The starting design is a 71-residue minibinder that lies against a paired domain-containing protein from Planctomycetota, mainly through its second and third helices.

Target sequence: MRIPVQTARKMVSSVERGESVASVARRFEVTERGLHKLLGRYRERGTLEPRKPGPKGPTKLSPEKDATMLALVRADPGITLKAIRERLSVEVAESTVCRRLKRLGLSLKNSP

Starting binder sequence: NNNEEEEEEEEGGPLSERYIRRTMRHVFRIFAAQGISVAETARFLRRVFGDERATREVAAEHEREVRAAAQ

Modelled complex:
Amino acid sequence: MRIPVQTARKMVSSVERGESVASVARRFEVTERGLHKLLGRYRERGTLEPRKPGPKGPTKLSPEKDATMLALVRADPGITLKAIRERLSVEVAESTVCRRLKRLGLSLKNSP
Amino acid sequence: NNNEEEEEEEEGGPLSERYIRRTMRHVFRIFAAQGISVAETARFLRRVFGDERATREVAAEHEREVRAAAQ
Repeated sequence: MRIPVQTARKMVSSVERGESVASVARRFEVTERGLHKLLGRYRERGTLEPRKPGPKGPTKLSPEKDATMLALVRADPGITLKAIRERLSVEVAESTVCRRLKRLGLSLKNSP
Repeated sequence: NNNEEEEEEEEGGPLSERYIRRTMRHVFRIFAAQGISVAETARFLRRVFGDERATREVAAEHEREVRAAAQ
């Protein structure tokens, strides 16, 4: 999607005021399909903002993060999933961390 | 995409050999900084991954890297 947020807001507002999708798409020089998708995302999510730069930390585990996890668990077998997440500075669910540890052949004593 | 950090095998299938070897390389570096020997690190990784050949090869790569950095 290459549509600026300000332009997307104008398109949604026009449709909400009663203009047809075809008319709005023509006026803004976008396809009707693209406008329908934009409207669908807006109705589903409540926002028109594009995908932003990510959260404060990585959203996926990586070979580097897995290695840090192995080091943490080796040094402290009683470490919690919460502590691992905090030490890794990642934006993944605790269940994601738990599943990765199991795939790496490890288990934690303080599993909830 | 040939970005090594973006290899995504999170769907519950086995981790790729490339991913595992990359993980091992990081473990050797982290453990070395903690004062853990290459031999002890290799023993730990053999226990975790069960791949003696991959562990031995990565350990050798690590030792060469350390030797080159000391030059």

All structures and binding effects here are computed estimates, and none has been tested experimentally.

Binder helix 2 runs along the target helix spanning Pro63 to Arg74, presenting Tyr19, Arg22, Thr23, His26, Val27, Ile30 and Phe31. From binder helix 3, Phe44, Val48 and Phe49 cover the target's Leu70, while Glu40 pairs with its Arg74. The binder loop around Gly13 and Leu15 meets target Arg100 and Arg103, and binder Glu8 forms a salt bridge with target Lys60. Each variant is compared with the parent sequence, meaning the best design up to that point.

## Variant 1: Glu4→Lys and Phe31→Leu

Binder Glu4, in helix 1, only grazes target Pro63, while Phe31 rests against target Ala71 and Arg74. With both mutations in place, predicted binding is about the same as for the parent sequence, which is retained. Lys4 finds no stable partner, and Leu31 keeps Ala71 but no longer reaches Arg74. Binder Val27 picks up target Leu70, and binder Glu8 lets go of target Lys60.

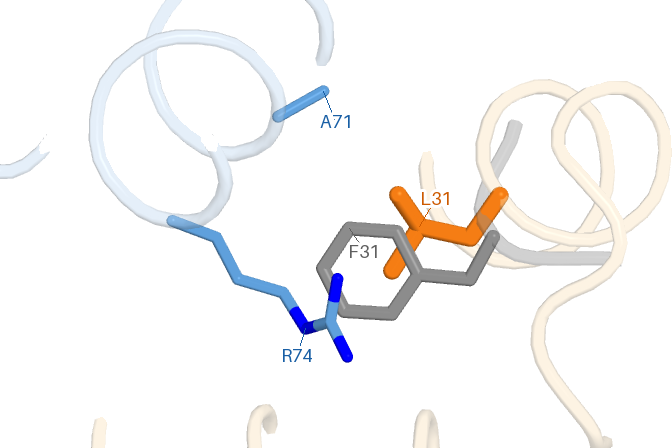
Phe31→Leu beside target Ala71 and Arg74, with the old side chain gray, the new one orange and target residues blue. Here and below, any dashes link polar atoms that lie close in one sampled model; some don't hold up in repeat predictions, and the text doesn't count them.

## Variant 2: Ile36→Val

Ile36, in the loop after binder helix 2, leans on target Arg74. In the models, trimming it to valine appears to be neutral, and the mutation is not kept. The pose shifts, but Val36 still meets Arg74, so a smaller branched side chain seems sufficient.

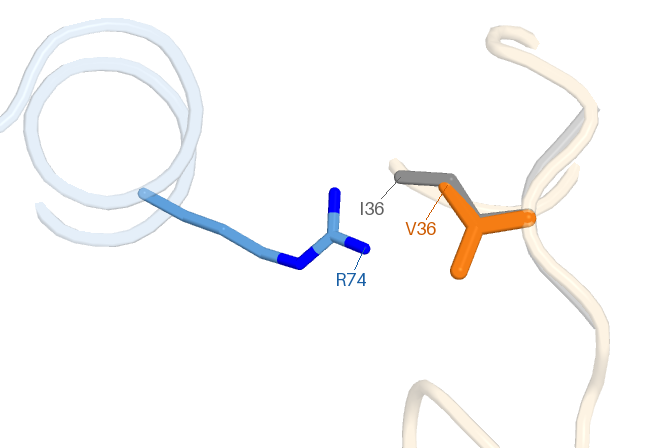
Ile36→Val near target Arg74, with the old binder laid onto the new pose.

## Variant 3: Thr23→Val

Binder Thr23 sits in helix 2 against target Pro63, Asp66 and Ala67. Swapping its hydroxyl for a methyl leaves predicted binding as it is, so the parent sequence stands. Valine has nearly the same shape and touches the same residues. Binder Glu8 again releases target Lys60, and binder Val48 comes off target Leu70.

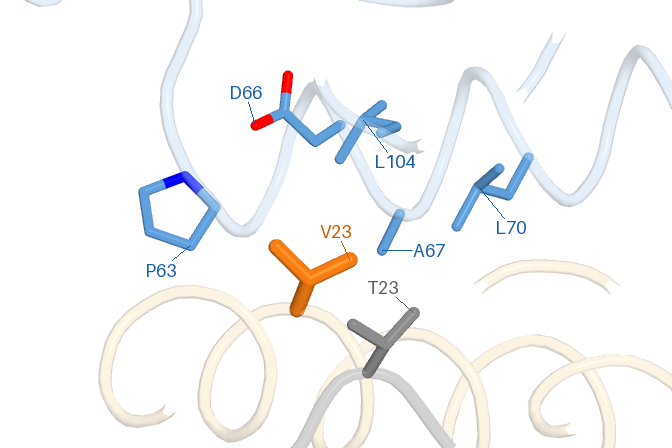
Thr23→Val among target Pro63, Asp66, Ala67, Leu70 and Leu104.

## Variant 4: His26→Phe

A turn further along, binder His26 contacts target Pro63, Glu64 and Ala67. His26→Phe likely leaves complex formation unaffected and is set aside. The new ring holds Pro63 and Glu64 but not Ala67, and binder Glu7 gains contact with Pro63. In this setting, histidine's polar nitrogens seem dispensable.

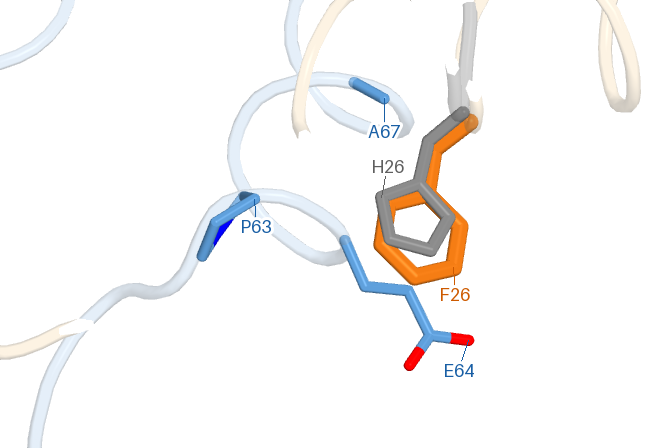
His26→Phe with target Pro63, Glu64 and Ala67.

## Variant 5: Pro14→Tyr

Pro14, in the binder loop before helix 2, just brushes target Arg103. The predicted effect of Pro14→Tyr is neutral, and proline stays. Despite its size, tyrosine is no more engaged with Arg103, and neighboring binder Leu15 loses its contact with that arginine.

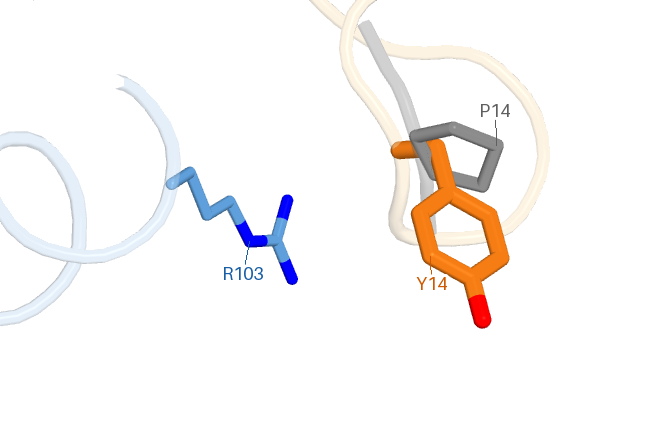
Pro14→Tyr next to target Arg103.

## Variant 6: Tyr19→Thr and His26→Asn

Binder Tyr19 lies against target Ser62, Pro63 and Asp66 and hydrogen-bonds to Asp66, Arg100 and the Ser62 backbone. Binder His26 spans target Pro63, Glu64 and Ala67. The double change seems to hurt modeled binding and is dropped.

Thr19 makes none of those hydrogen bonds and only skims Pro63 and Arg100, while Asn26 keeps just Glu64. Binder Thr23 also loses Pro63. Threonine is probably too short to replace tyrosine's ring and far-reaching hydroxyl, although the asparagine may share the blame.

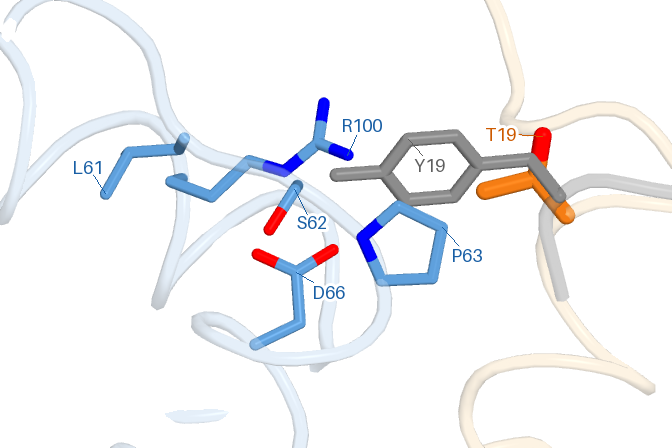
Tyr19→Thr amid target Leu61, Ser62, Pro63, Asp66 and Arg100.

## Variant 7: Leu15→Met and Arg22→Phe

Binder Leu15 nestles against target Arg100 and Arg103, and binder Arg22 lies over target Pro63. With these mutations, computed binding roughly matches that of the parent sequence, which carries on. Met15 trades Arg100 for target Leu104, and Phe22 still covers Pro63. Both can supply nonpolar surface much as their predecessors do, which may explain the tolerance.

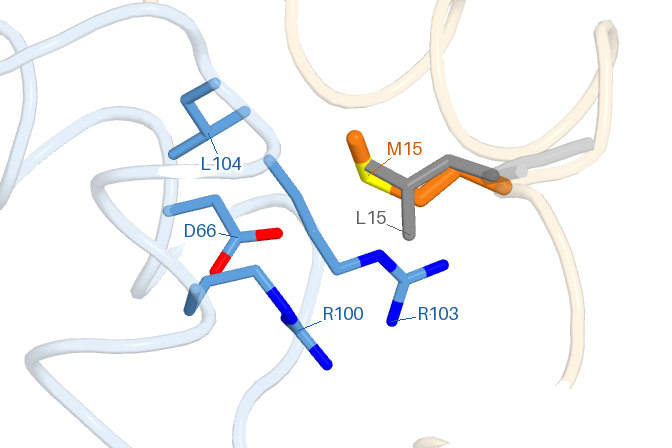
Leu15→Met with target Asp66, Arg100, Arg103 and Leu104.

## Variant 8: Glu9→Asp

Binder loop residue Glu9 has only glancing contact with target Arg100 and Arg103. Shortening it to aspartate appears neutral in the predictions and is not adopted. Asp9 has no lasting partner. The salt bridge from binder Glu8 to target Lys60 disappears once more without evident cost, suggesting that it contributes little.

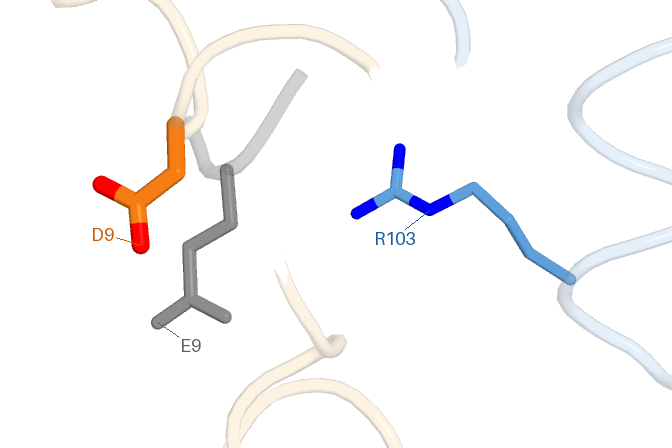
Glu9→Asp near target Arg103.

## Variant 9: Glu10→Ala and Ile30→Leu

Binder Glu10 sits at the fringe of target Arg103, and Ile30, in helix 2, touches target Ala67. Together the mutations leave predicted binding unchanged, and neither is kept. Leu30 preserves the Ala67 contact, and Ala10 gains a backbone hydrogen bond to Arg103. That bond brings no net benefit in a variant where binder Glu8 also leaves target Lys60.

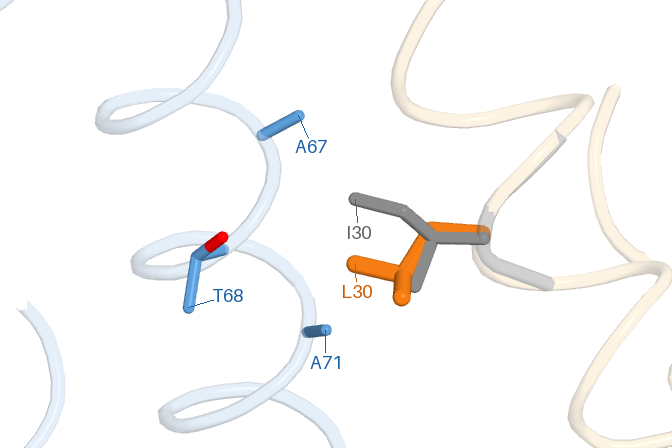
Ile30→Leu by target Ala67, Thr68 and Ala71, with the old binder laid onto the new pose.

## Variant 10: Val48→Ile

Val48, in binder helix 3, contacts target Leu70 and Leu104. Val48→Ile likely has no effect on complex formation, so the parent sequence remains. Ile48 meets target Leu106 instead, apparently exchanging one hydrophobic contact surface for another.

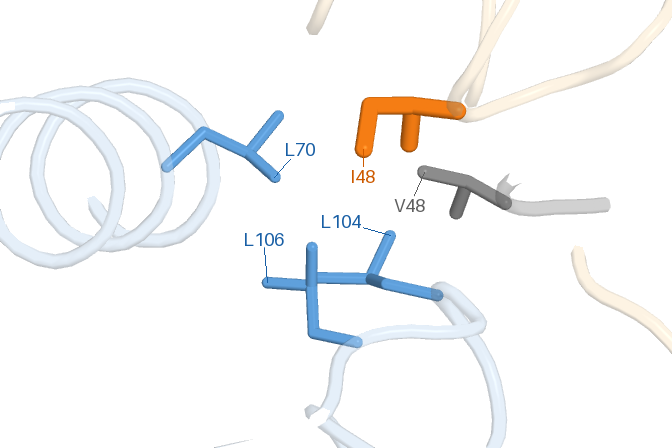
Val48→Ile with target Leu70, Leu104 and Leu106.

## Variant 11: Val48→Gln

The same binder valine, against target Leu70 and Leu104, now becomes a longer, polar glutamine. The predicted effect is an improvement, and this variant becomes the parent sequence.

Gln48 itself only lightly touches target Leu70, Leu104, Gly105 and Leu106. The gains come at binder Ile30, which now reaches target Glu44, Gly46 and Thr68. Perhaps removing a β-branched hydrophobe, something isoleucine does not do, lets the binder settle toward this additional patch. The local contacts alone do not explain the result.

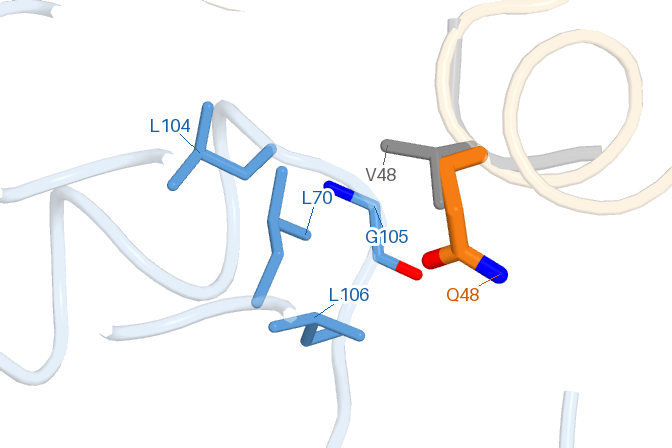
Val48→Gln near target Leu70, Leu104, Gly105 and Leu106, with the old binder laid onto the new pose.

## Variant 12: Leu15→Asp and Glu40→Gln

In the new parent sequence, Leu15 contacts target Arg100, Arg103 and Leu104, and Glu40 forms a salt bridge with target Arg74. The pair of changes seems to hurt predicted binding and is discarded.

Asp15 makes a salt bridge with Arg103 but gives up Arg100 and Leu104, and uncharged Gln40 disengages. The pose shifts, and binder Gly13 loses its backbone hydrogen bond to Arg103. The new ion pair apparently cannot repay these losses, though the cost cannot be assigned to either mutation.

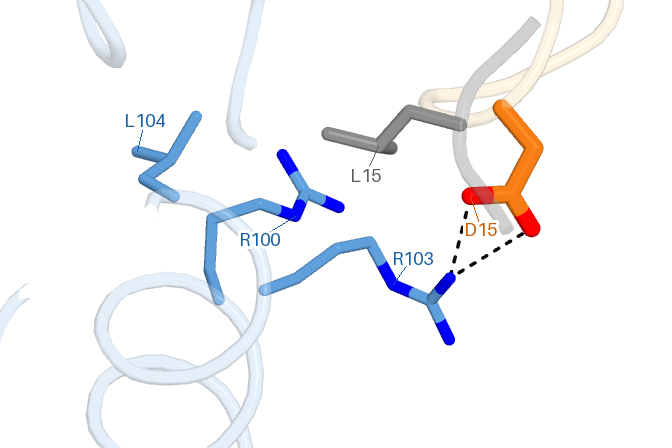
Leu15→Asp facing target Arg100, Arg103 and Leu104.

## Variant 13: Leu15→Tyr and Thr23→Val

Binder Leu15 again starts against target Arg100, Arg103 and Leu104, and Thr23 against target Pro63, Asp66 and Ala67. With both replaced, predicted binding is weaker than for the parent sequence, which is kept.

Both positions retain their partners, and Tyr15 adds a hydrogen bond to Arg100. However, binder Tyr19 loses its packing and backbone hydrogen bond with target Ser62, and binder Glu11 its salt bridge with target Arg99. Disturbing these neighbors may outweigh the added bond.

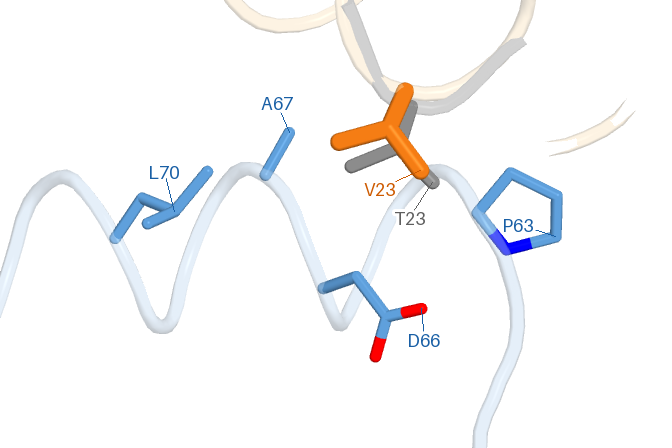
Thr23→Val with target Pro63, Asp66, Ala67 and Leu70.

## Variant 14: Thr23→Val and His26→Phe

Binder Thr23 contacts target Pro63, Asp66 and Ala67, while His26 now touches only target Pro63 and Glu64. In the models, the combination appears to compromise binding, and it is not carried forward.

Val23 keeps its partners and Phe26 adds Ala67, yet binder Leu15, Tyr19 and Arg29 slip off target Arg100, Ser62 and Gly46, respectively. Each mutation looked neutral in the starting design, so either they interact or the Gln48 background is less forgiving.

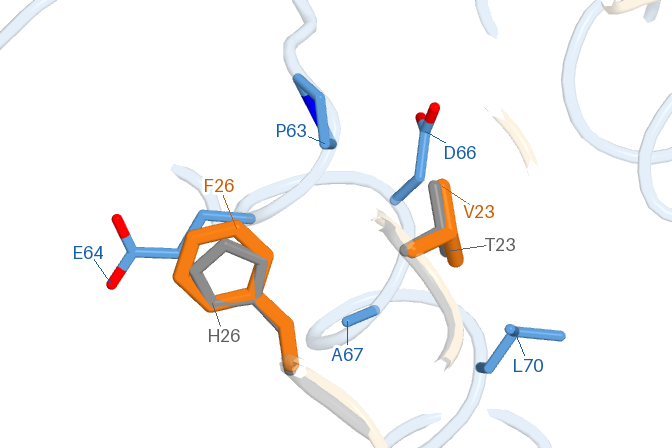
Thr23→Val and His26→Phe along target Pro63, Glu64, Asp66, Ala67 and Leu70, with the old binder laid onto the new pose.

## Variant 15: Glu10→Gly and Thr23→Val

Binder Glu10 has no consistent target partner at this stage, and Thr23 has its usual Pro63, Asp66 and Ala67 on the target. These mutations leave computed binding where it was and are not adopted. Gly10 grazes target Arg103, and Val23 matches threonine's contacts. Binder Leu15 and Tyr19 again come off target Arg100 and Ser62, so those losses do not always bring a penalty. A more flexible loop might compensate.

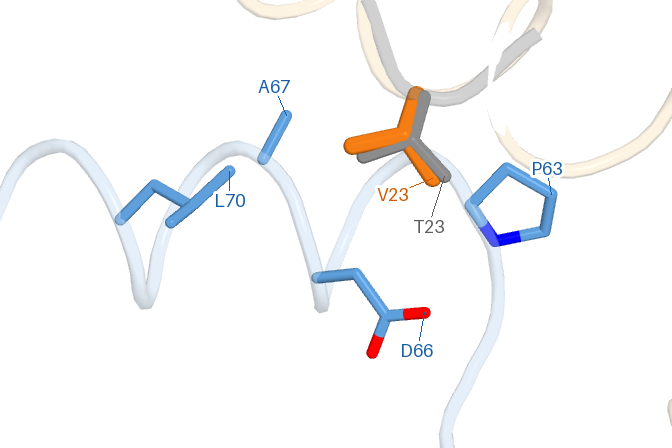
Thr23→Val beside target Pro63, Asp66, Ala67 and Leu70.

## Variant 16: Pro14→Arg and Val27→Ala

Binder Pro14 lightly touches target Arg103, and Val27, midway along helix 2, bears on target Ala67. The two mutations likely favor complex formation, and both pass into the new parent sequence.

Arg14 has no persistent target contact, and Ala27 only skims Ala67. Meanwhile, binder Phe31 gains target Leu70 and binder Ile36 gains target Arg74, although the bridge from binder Glu11 to target Arg99 is lost. A smaller residue at 27 could let the helices approach more closely, but replacing proline could also relax the loop, and neither mutation is tried alone.

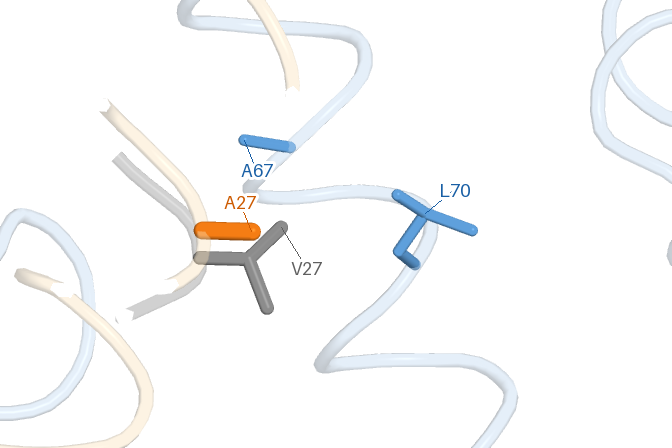
Val27→Ala opposite target Ala67 and Leu70.

## Variant 17: Thr23→Val and Ile36→Val

Binder Thr23 still faces target Pro63, Asp66 and Ala67, and Ile36 lies against target Arg74. The predicted effect of changing both to valine is a reduction in binding, so the parent sequence stands. The valines preserve those contacts, but binder Leu15 and Tyr19 again lose their packing with target Arg100 and Ser62, hinting at a subtle change in seating.

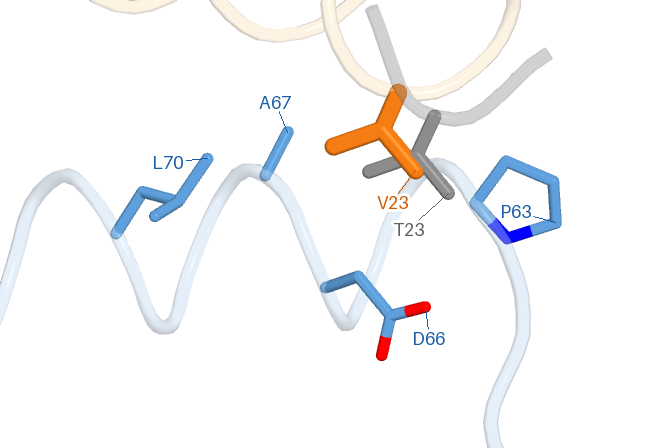
Thr23→Val against target Pro63, Asp66, Ala67 and Leu70.

## Variant 18: Glu9→Val

In the current parent sequence, Glu9 forms a salt bridge with target Arg100. The change to valine seems to do nothing to predicted binding and is not kept. Val9 makes no stable contact, suggesting that this ion pair adds little, perhaps because water competes for it.

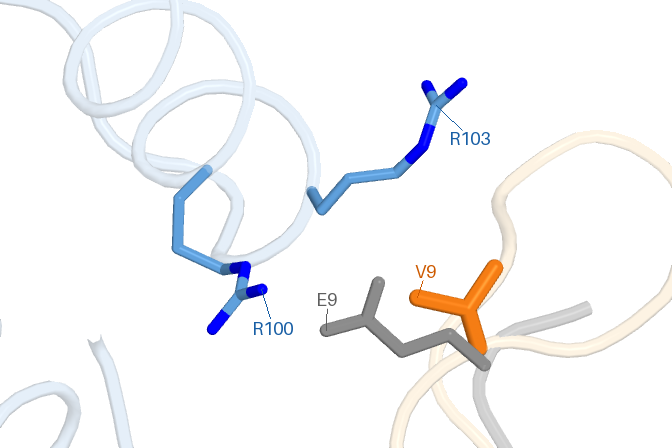
Glu9→Val near target Arg100 and Arg103.

## Variant 19: Thr23→Val and Val66→Ala

Binder Thr23 contacts target Pro63, Asp66 and Ala67, whereas binder Val66, in helix 4, has no steady hold on the target. With both mutations in place, predicted binding is weaker, and the parent sequence is retained.

Ala66 stays unengaged and Val23 keeps threonine's partners, while binder Leu15 and Tyr19 once more leave target Arg100 and Ser62. Thr23→Val is the common thread in this recurring slippage, so the hydroxyl may help position its neighbors. The mutation is never isolated in the later backgrounds, however, and Ala66 could affect the binder's own fold.

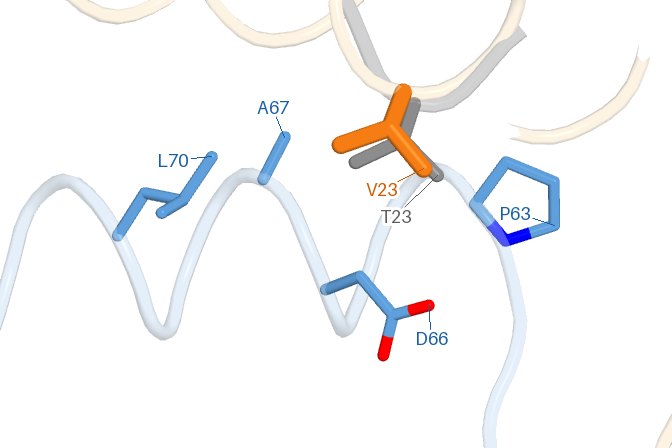
Thr23→Val alongside target Pro63, Asp66, Ala67 and Leu70.

## What this target wants

The best design is variant 16, carrying Pro14→Arg, Val27→Ala and Val48→Gln. It is predicted to bind far better than the starting design, with a confidently modeled interface.

Final binder sequence: NNNEEEEEEEEGGRLSERYIRRTMRHAFRIFAAQGISVAETARFLRRQFGDERATREVAAEHEREVRAAAQ

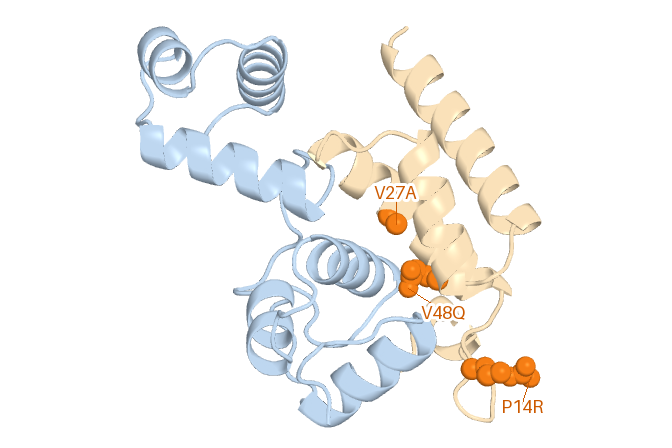
The whole final complex, with the target pale blue, the binder pale orange and side chains that differ from the start as orange spheres.

The predictions favor a binder that lays helix 2 along the target's Pro63 to Arg74 helix. At one end, binder Tyr19 supplies a ring and hydrogen bonds among target Ser62, Asp66 and Arg100, supported by Thr23 and a ring at 26. Nearby, a nonpolar residue at binder position 15, leucine or methionine, suits the aliphatic stems of the target's arginines, while the Gly13 backbone bonds to target Arg103.

Further along, binder Phe31, Phe44 and Phe49 cover target Leu70, and Ile36 and the acidic Glu40 attend to target Arg74. Binder Ile30, Ala33 and Gln34 extend the interface onto target Tyr42 through Arg45, with Gln34 hydrogen-bonding to the Arg43 backbone.

The models prefer glutamine to a branched hydrophobe at binder position 48, and alanine at 27 together with arginine at 14. None of these makes a firm contact itself, so they probably help the rest of the binder seat. The predictions disfavor shrinking Tyr19 and His26 together, combining Asp15 with the loss of Glu40's charge, and most pairings with Val23 once Gln48 is present. Peripheral salt bridges from binder Glu8, Glu9 and Glu11 appear expendable.